Reshaping a minibinder against a bacterial phosphoglycerate kinase

The surface that the binder covered was made of helices and loops, with aromatic and methionine side chains lying among charged and polar ones. It belonged to a bacterial protein annotated as phosphoglycerate kinase, and its partner was a 94-residue minibinder. All complexes here were computer models, and the binding outcomes were predicted from them, not measured.

Target sequence: MKLWLLRHARVELESGFCYGATDVPANAALTLQAAEAAAAMLPTGLPVWVSGLGRAQQLAQELNTLRTDLGDPAIDTRLNEMDFGHWELQRWDAIPRAAFDVWMADFAHHRFGGAESTQELIDRVADALDALRDSALGEAVWVTHAGVIRAAQFVAAHGRGPIGGVAQWPKDAPGTGGHLCLTF

Starting binder: MRRRRRFRRYGDDEYVADSFEELEEELEERGLLFLVFSEDEDEDGILHRILYRSRGGESLLLTANIFYDEENDEFVAIIRDEDGNIYAIFRFPA

The predicted pose of the binder on its target:
């Protein structure tokens, strides 16, 4: 099974802010550039899933306009970025160290910001990967976010986990508007 | 990674690495891990990252701002503690 993981373009928000579930729009010009790059490299006729967040849907819509041979993007909220709860729209450097201490001490199961844990993110991404594997599709596209791409890499390498700690969290993801291809 | 030279403009905690990978190795040897979650780059190309270490019941939280220095054709990582004090500065080639 071969999966193209496309990351939305840079959002219209100052860097250093925490956002996941908050629906911040992506820059339109950079979204078009990302769509053009994806259109140039994707194989023909692939099915496309997209997160429920507008910044990812912007990219999926531009890609669909450029590549009419691709399937219409199907929304799958399991591809949404991690929900950082009450930390959403705070600066990362304004979040108290004590919050990170609690998170790192129980990295898998602590809900940073009260909404979603790392393992809950991994589990919903694993469910979406299993749905692809069960579909008998050979190749597909996800239009999604850095956290989902990292969770997909974790599942490909380790299965569903549980994740043992932050040291196992994949560090590599494409830059905004970039992509990677995962075999699983 | 070895300390190669001191930058007079940035104080005694300035280092030169041969690459970003050597910077990462140095930080990992200090027990510092980049906390790589969601979006971390702005329109000016400045990368904002959190670094974390916990050892022996003590923790350390740092912020790294990584940017391109056009004047010197280098990347610069300025690492600060919670009070904004410089913890370390790393420079490495573009």
């Amino acid at each position: 099974m071969k999966l193209w993981l496309l990351r939305h373009a840079r959002v219209e928000l100052e860097s250093g802010f925490c956002y996941g579930a908050t629906d911040v729009p992506a820059n339109a010009a950079l979204t078009l550039q990302a769509a053009e790059a994806a259109a140039a490299m994707l194989p023909t006729g692939l099915p496309v899933w997209v997160s429920g967040l507008g910044r990812a849907q912007q990219l999926a819509q531009e890609l669909n306009t450029l590549r009419t041979d691709l399937g219409d993007p199907a929304i799958d909220t399991r591809l949404n970025e991690m929900d950082f709860g009450h930390w959403e729209l705070q600066r990362w450097d304004a979040i108290p160290r004590a919050a990170f201490d609690v998170w790192m001490a129980d990295f898998a199961h602590h809900r940073f910001g009260g909404a979603e844990s790392t393992q809950e993110l991994i589990d919903r991404v694993a469910d979406a990967l299993d749905a692809l594997r069960d579909s008998a599709l050979g190749e597909a596209v996800w239009v999604t976010h850095a956290g989902v791409i990292r969770a997909a890499q974790f599942v490909a390498a380790h299965g569903r986990g549980p994740i043992g700690g932050v040291a196992q969290w994949p560090k590599d993801a494409p830059g905004t508007g970039g992509h990677l291809c995962l075999t699983f | 990674m070895r300390r190669r030279r001191r930058f007079r403009r940035y104080g005694d905690d300035e280092y030169v690495a041969d690459s970003f990978e050597e910077l990462e190795e140095e930080l990992e040897e200090r027990g510092l891990l980049f906390l790589v979650f969601s979006e971390d780059e702005d329109e000016d190309g400045i990368l904002h990252r959190i670094l974390y270490r916990s050892r022996g019941g003590e923790s350390l939280l740092l912020t790294a701002n990584i940017f391109y220095d056009e004047e010197n054709d280098e990347f610069v990582a300025i690492i600060r503690d919670e009070d904004g004090n410089i913890y370390a500065i790393f420079r490495f080639p573009a």

At the outset, binder Leu35, Phe37, Ile50, Tyr52 and Leu61 covered a hydrophobic patch that included target Trp92, Phe100, Trp103 and Met104. Binder Ser59 and Glu82 engaged target Arg97, while binder Glu28 and Glu39 paired with target Lys171 and Arg7, respectively. Each design was made from the current lead, initially this starting binder, and compared with it. All replacements were in the binder.

The first design, with Leu35Ile, Asp42Glu and Tyr52Phe, was predicted to bind far more weakly. Loop residue Leu35 had rested against target Phe100 and Met104, and strand residue Asp42 against target Ser15. Tyr52, also on a strand, had lain against the same hydrophobic pair and hydrogen-bonded to target Asp101. Phenylalanine lacks the hydroxyl for that bond, but with several changes and no reliable binding pose, the cause remained open.

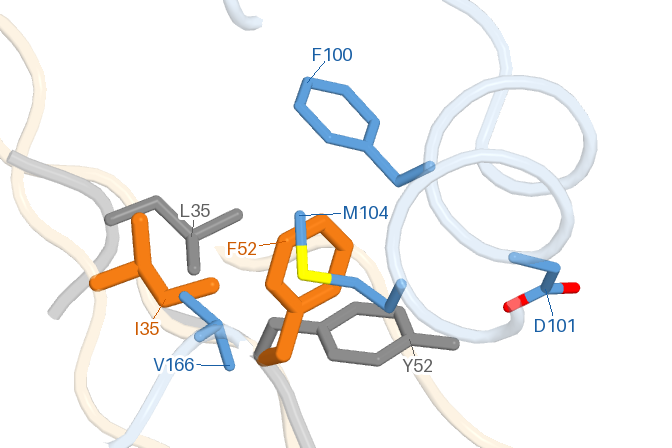
Tyr52Phe and Leu35Ile overlaid on the earlier pose near target Phe100, Asp101 and Met104, with old side chains gray, new ones orange and target residues blue. The close-ups each come from a single predicted structure, whose polar contacts are dashed; the text counts only contacts that most of the models share.

Ser59Glu on its own was predicted to weaken binding greatly. This loop serine had hydrogen-bonded to target Arg97 and Asp101, with a backbone bond to the arginine as well. The glutamate variant could not be placed with confidence. Although an acid might seem a good partner for arginine, the site probably needed a short, neutral side chain that could also sit beside the aspartate.

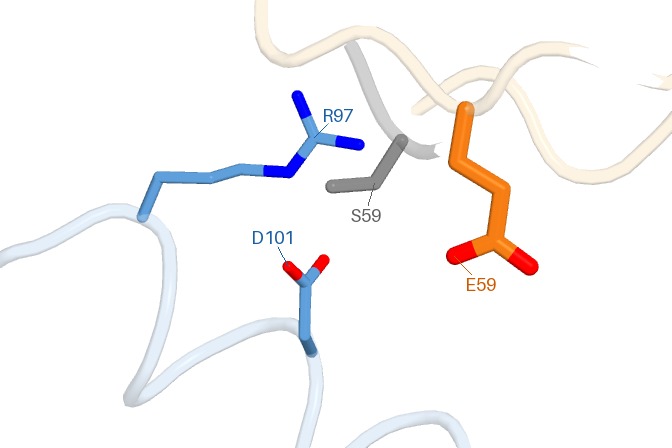
Ser59Glu with target Arg97 and Asp101.

Leu60Val was expected to give a plainly weaker binder. Both the old and new side chains at this strand position only grazed target Arg97, so the contacts did not explain the loss.

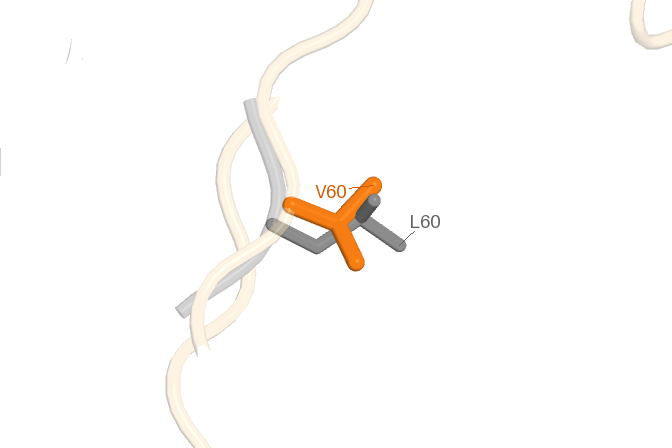
Leu60Val, with no target residue close enough to be drawn.

Combining Ser38Met, Glu39Tyr and Tyr52Lys was predicted to be severely damaging, and no convincing complex emerged. Ser38, in a loop, had only brushed target Trp92, leaving perhaps little room for methionine. Tyrosine could not keep the salt bridge from Glu39 to target Arg7, and lysine at 52 exchanged an aromatic ring for a charge beside target Phe100 and Met104. Any of these could have contributed.

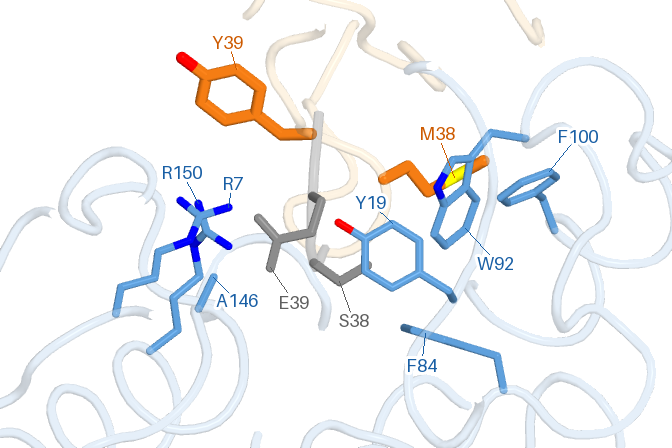
Glu39Tyr and Ser38Met overlaid on the earlier pose, with target residues including Arg7, Tyr19, Trp92 and Arg150.

The design carrying Glu25Asp, Val36Gly and Asp42Gly was predicted to bind plainly more tightly, and it became the current lead. Position 25, on the first helix, had no lasting contact with the target before or after. Gly36 gave up the valine's packing against target Arg150 and Lys171 but kept the backbone hydrogen bond to Arg150. Where Asp42 had leaned on target Ser15, the glycine lightly touched target Arg10, Leu13, Glu14 and Ser15.

Elsewhere, binder Glu39 gained a backbone hydrogen bond to target Arg7, and the main chains of binder Glu43 and target Leu13 became hydrogen-bonded, although binder Glu24 now lay near the like charge of target Asp172. Glycine is small and flexible, so this stretch of binder may have settled more closely against the target. No single replacement could be credited.

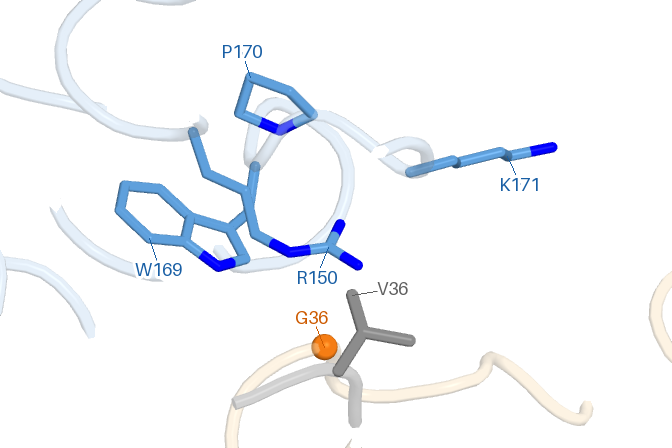
Val36Gly with target Arg150, Trp169, Pro170 and Lys171.

With Glu43Val, His48Trp and Tyr52Arg, the binder was expected to be much weaker, and its position became uncertain. Loop residue Glu43 had lain along target Glu12 and Leu13, making the new main-chain bond. His48, on a strand, had fitted against target Ser15, Gly16 and Trp92, where tryptophan may have been too large. Arginine at 52 again put a charge in place of the ring covering target Phe100 and Met104.

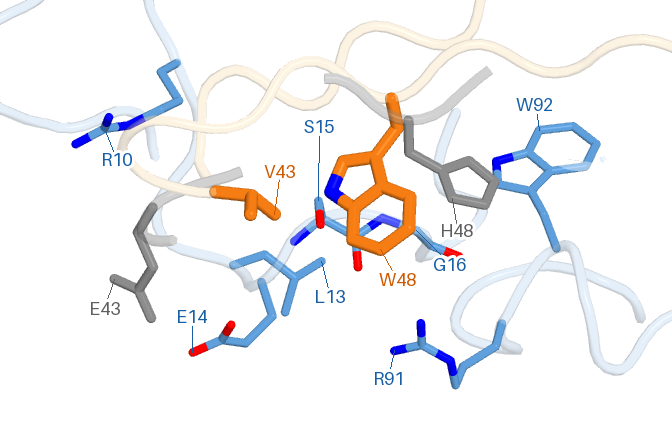
Glu43Val and His48Trp overlaid on the earlier pose near target Leu13, Ser15, Gly16 and Trp92.

Phe37His, Glu41Leu and Glu43Ile together were predicted to weaken binding sharply. From its loop, Phe37 had nestled among target Met82, Phe84, Trp103, Phe107 and Trp169, a greasy enclosure poorly suited to a smaller, polar histidine. That was a likely suspect, since Glu41 had only skimmed target Arg10. However, the isoleucine might also have disturbed the backbone pairing with target Leu13, and there was no dependable pose to decide between them.

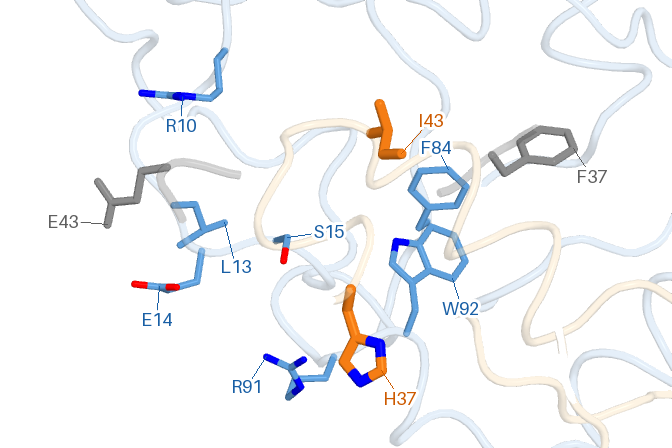
Phe37His and Glu43Ile overlaid on the earlier pose, with target residues including Leu13, Phe84 and Trp92.

Glu21Ser was predicted to be tolerated, with binding essentially unchanged. Neither side chain at this helix position made a persistent contact with the target, and the replacement was not carried forward.

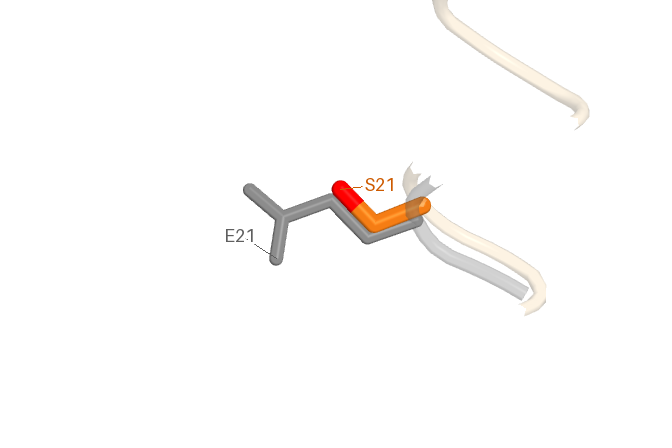
Glu21Ser, with no target residue near enough to appear.

A design with Arg49His, Ser59Thr and Glu82Leu was predicted to bind much more weakly and had no well-defined pose. Strand residue Arg49 had been near the like charge of target Arg150, but any relief from replacing it was outweighed. Leucine removed the salt bridge between loop residue Glu82 and target Arg97. Threonine kept a hydroxyl at 59, though its extra methyl may have crowded the hydrogen bonds to target Arg97 and Asp101.

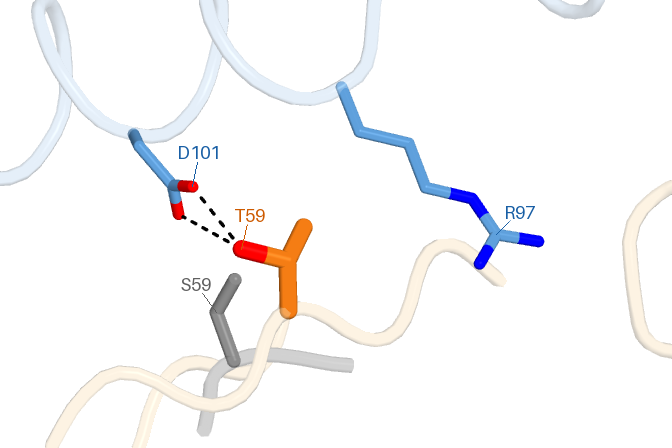
Ser59Thr with target Arg97 and Asp101.

Gly36Gln, Ile50Trp and Ser59Phe were jointly predicted to be highly damaging. All added bulk where the binder already met the target: Gly36 had bonded through its backbone to target Arg150, strand residue Ile50 had sat against target Trp92, and Ser59 had bridged target Arg97 and Asp101. The model found no credible arrangement, perhaps because of crowding and the loss of the serine hydroxyl.

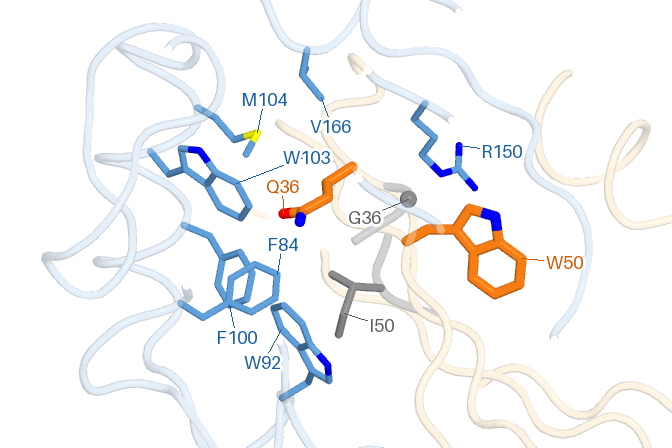
Ile50Trp and Gly36Gln overlaid on the earlier pose near target Trp92, Phe100 and Arg150.

The combination of Glu28Lys, Glu41Gln and Leu61Phe was expected to make a far weaker binder, and it could not be positioned reliably. Helix residue Glu28 had formed a salt bridge with target Lys171, so the reversal would invite repulsion. Leu61, on a strand, had fitted against target Arg97 and Phe100, where a rigid ring might fit less well. Glu41 had little contact to lose.

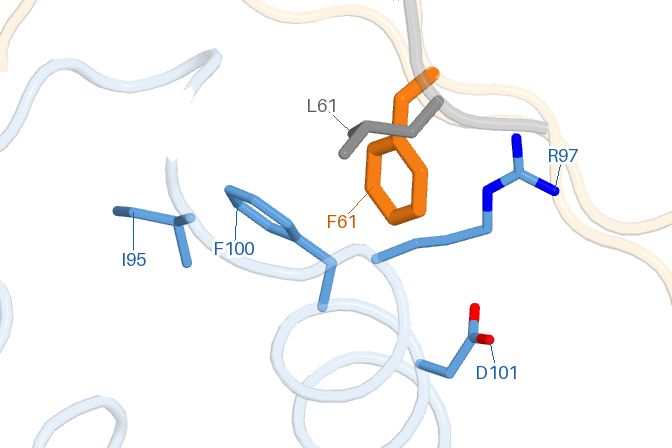
Leu61Phe with target Ile95, Arg97, Phe100 and Asp101.

Introducing Asp40Val, Ser59Arg and Leu60Tyr was predicted to weaken binding substantially, leaving the pose unresolved. In the current lead, strand residue Asp40 lay against target Tyr19 and hydrogen-bonded to it, which a valine side chain cannot do. Arginine at 59 would bring a long, positive side chain beside target Arg97. Leu60 had no consistent target contact, so the tyrosine's part was unclear.

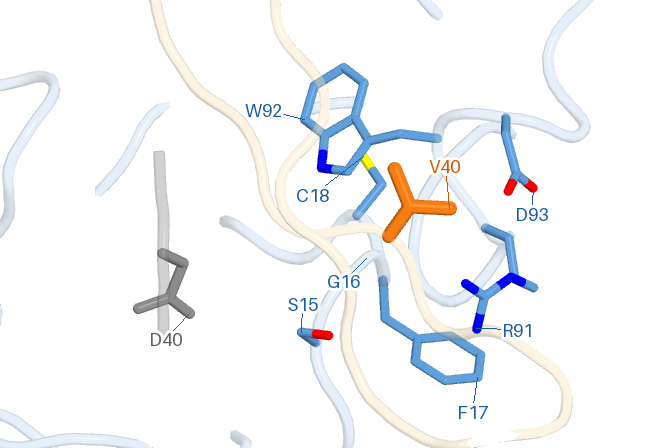
Asp40Val overlaid on the earlier pose, with target residues including Ser15, Gly16, Phe17 and Trp92.

The design with Asp40Leu, Tyr52Phe and Leu61Val was predicted to bind far more weakly. These looked like modest changes, but they removed the groups that hydrogen-bonded to target Tyr19 and Asp101 and shortened the side chain meeting target Arg97 and Phe100. No trustworthy complex was obtained, and the individual effects could not be separated.

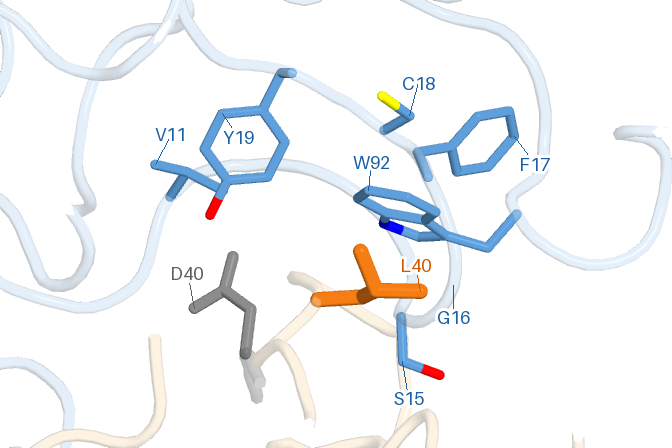
Asp40Leu overlaid on the earlier pose near target Ser15, Gly16, Tyr19 and Trp92.

Ser38Gly alone was predicted to be plainly advantageous, and this design became the current lead. The serine had by then come to rest against target Trp92, whereas glycine scarcely reached it. The gains were elsewhere: binder Gly36 added a backbone hydrogen bond to target Trp169, binder Asp44 met target Ser15, and binder Ile50 reached target Phe100. With glycine on both sides of Phe37, the loop could presumably seat itself better and let neighboring residues approach.

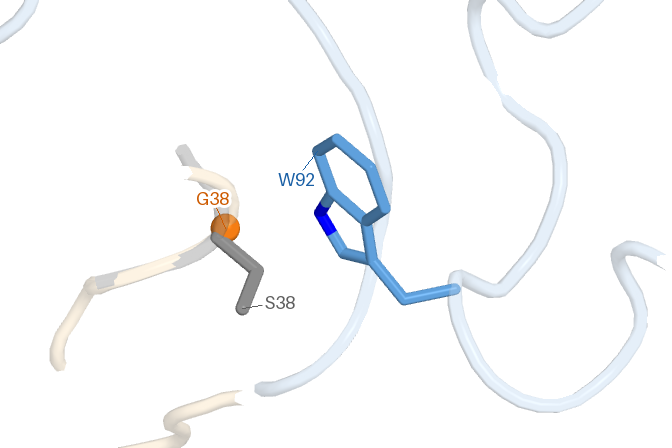
Ser38Gly beside target Trp92.

Glu24Leu, Leu35Tyr and Ile50Arg in combination were predicted to be very damaging. Removing the helix residue Glu24 might have eased repulsion from target Asp172. However, Leu35 had covered target Phe100 and Met104, and Ile50 target Trp92 and Phe100. A larger phenol and a charged arginine probably suited that hydrophobic patch poorly, though the pose was too uncertain to show it.

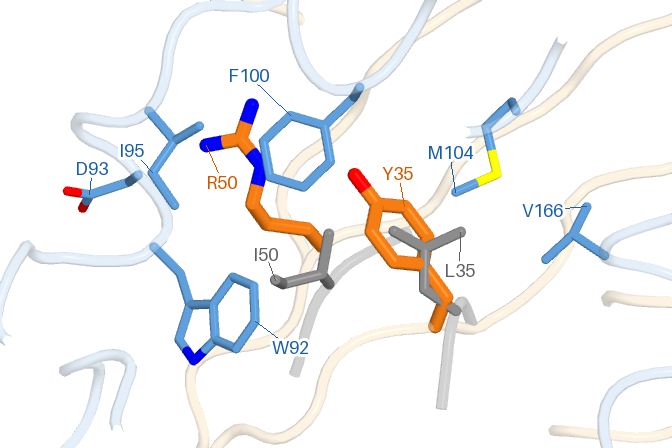
Leu35Tyr and Ile50Arg with target residues including Trp92, Phe100 and Met104.

A binder bearing Glu24Pro, Ile50Val and Leu61Tyr was expected to be much weaker, and it lacked a settled pose. Proline removed the charge near target Asp172 but risked distorting the binder's helix. Valine offered less surface to target Trp92 and Phe100, while tyrosine put a larger ring where Leu61 had met target Arg97 and Phe100.

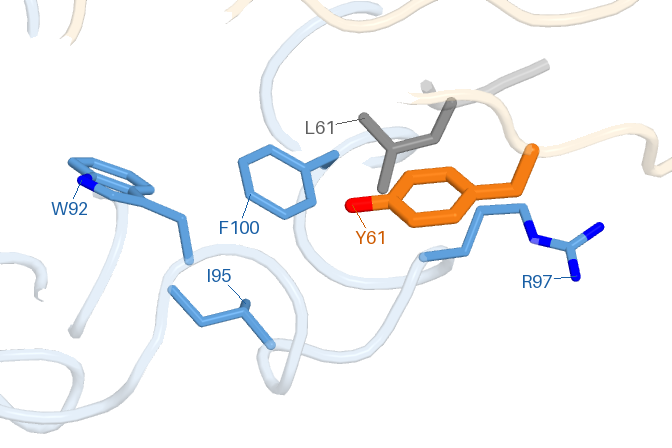
Leu61Tyr with target Trp92, Ile95, Arg97 and Phe100.

Leu33Tyr, Leu61Phe and Glu82Arg together were predicted to weaken binding greatly, with no clear placement on the target. Loop residue Leu33 had been only in glancing contact with target Val166, Ala167 and Lys171. The other replacements both bordered target Arg97, where phenylalanine added bulk and arginine turned a salt bridge into a likely repulsion.

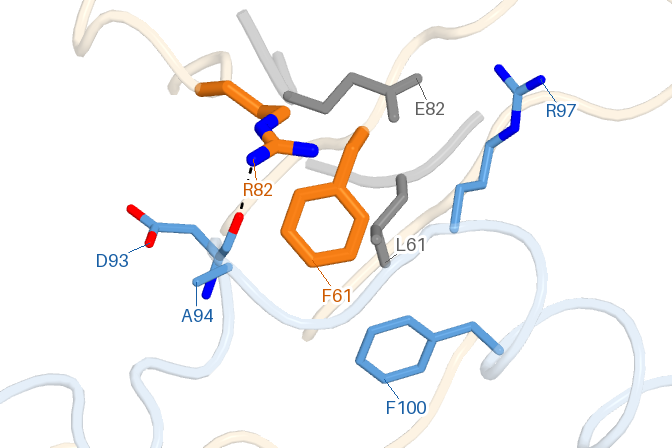
Leu61Phe and Glu82Arg with target Asp93, Ala94, Arg97 and Phe100.

The best design overall carried Glu25Asp, Val36Gly, Ser38Gly and Asp42Gly. It was predicted to bind far more tightly than the starting binder, with a confidently modeled interface.

Final binder: MRRRRRFRRYGDDEYVADSFEELEDELEERGLLFLGFGEDEGEDGILHRILYRSRGGESLLLTANIFYDEENDEFVAIIRDEDGNIYAIFRFPA

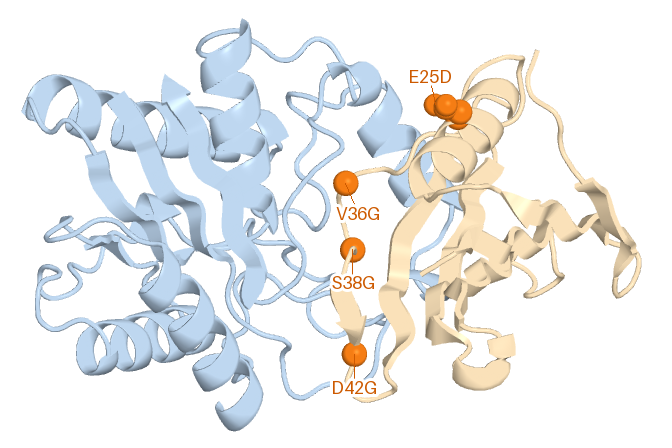
The whole final complex, with the target pale blue, the binder pale orange and side chains that differ from the start as orange spheres.

The predictions favored a binder that fitted the target's hydrophobic patch without overfilling it. Binder Phe37 occupied the aromatic enclosure, while medium-sized aliphatic side chains at 35, 50 and 61 gathered around target Phe100. Tyr52 supplied both a ring for that patch and a hydroxyl for target Asp101, and His48 lay against target Gly16 and Trp92. Glycine was favored at 38 and, as part of a combined change, at 36 and 42, apparently allowing closer backbone contact.

Around this core, the models favored a small hydroxyl side chain at binder position 59 and acids facing the target's basic residues. In the final complex, binder Glu28 paired with target Lys171, Glu39 with Arg150, Asp40 with Arg7, and Glu58 and Glu82 with Arg97. Binder Glu43 and Asp44 hydrogen-bonded along the target loop from Leu13 to Ser15. The predictions argued against reversing or removing the paired charges, putting charge or extra bulk on the hydrophobic patch, and giving up the hydroxyls near target Asp101. Most of those warnings came from combined replacements, and only Ser59Glu and Leu60Val were predicted to weaken binding when tried alone.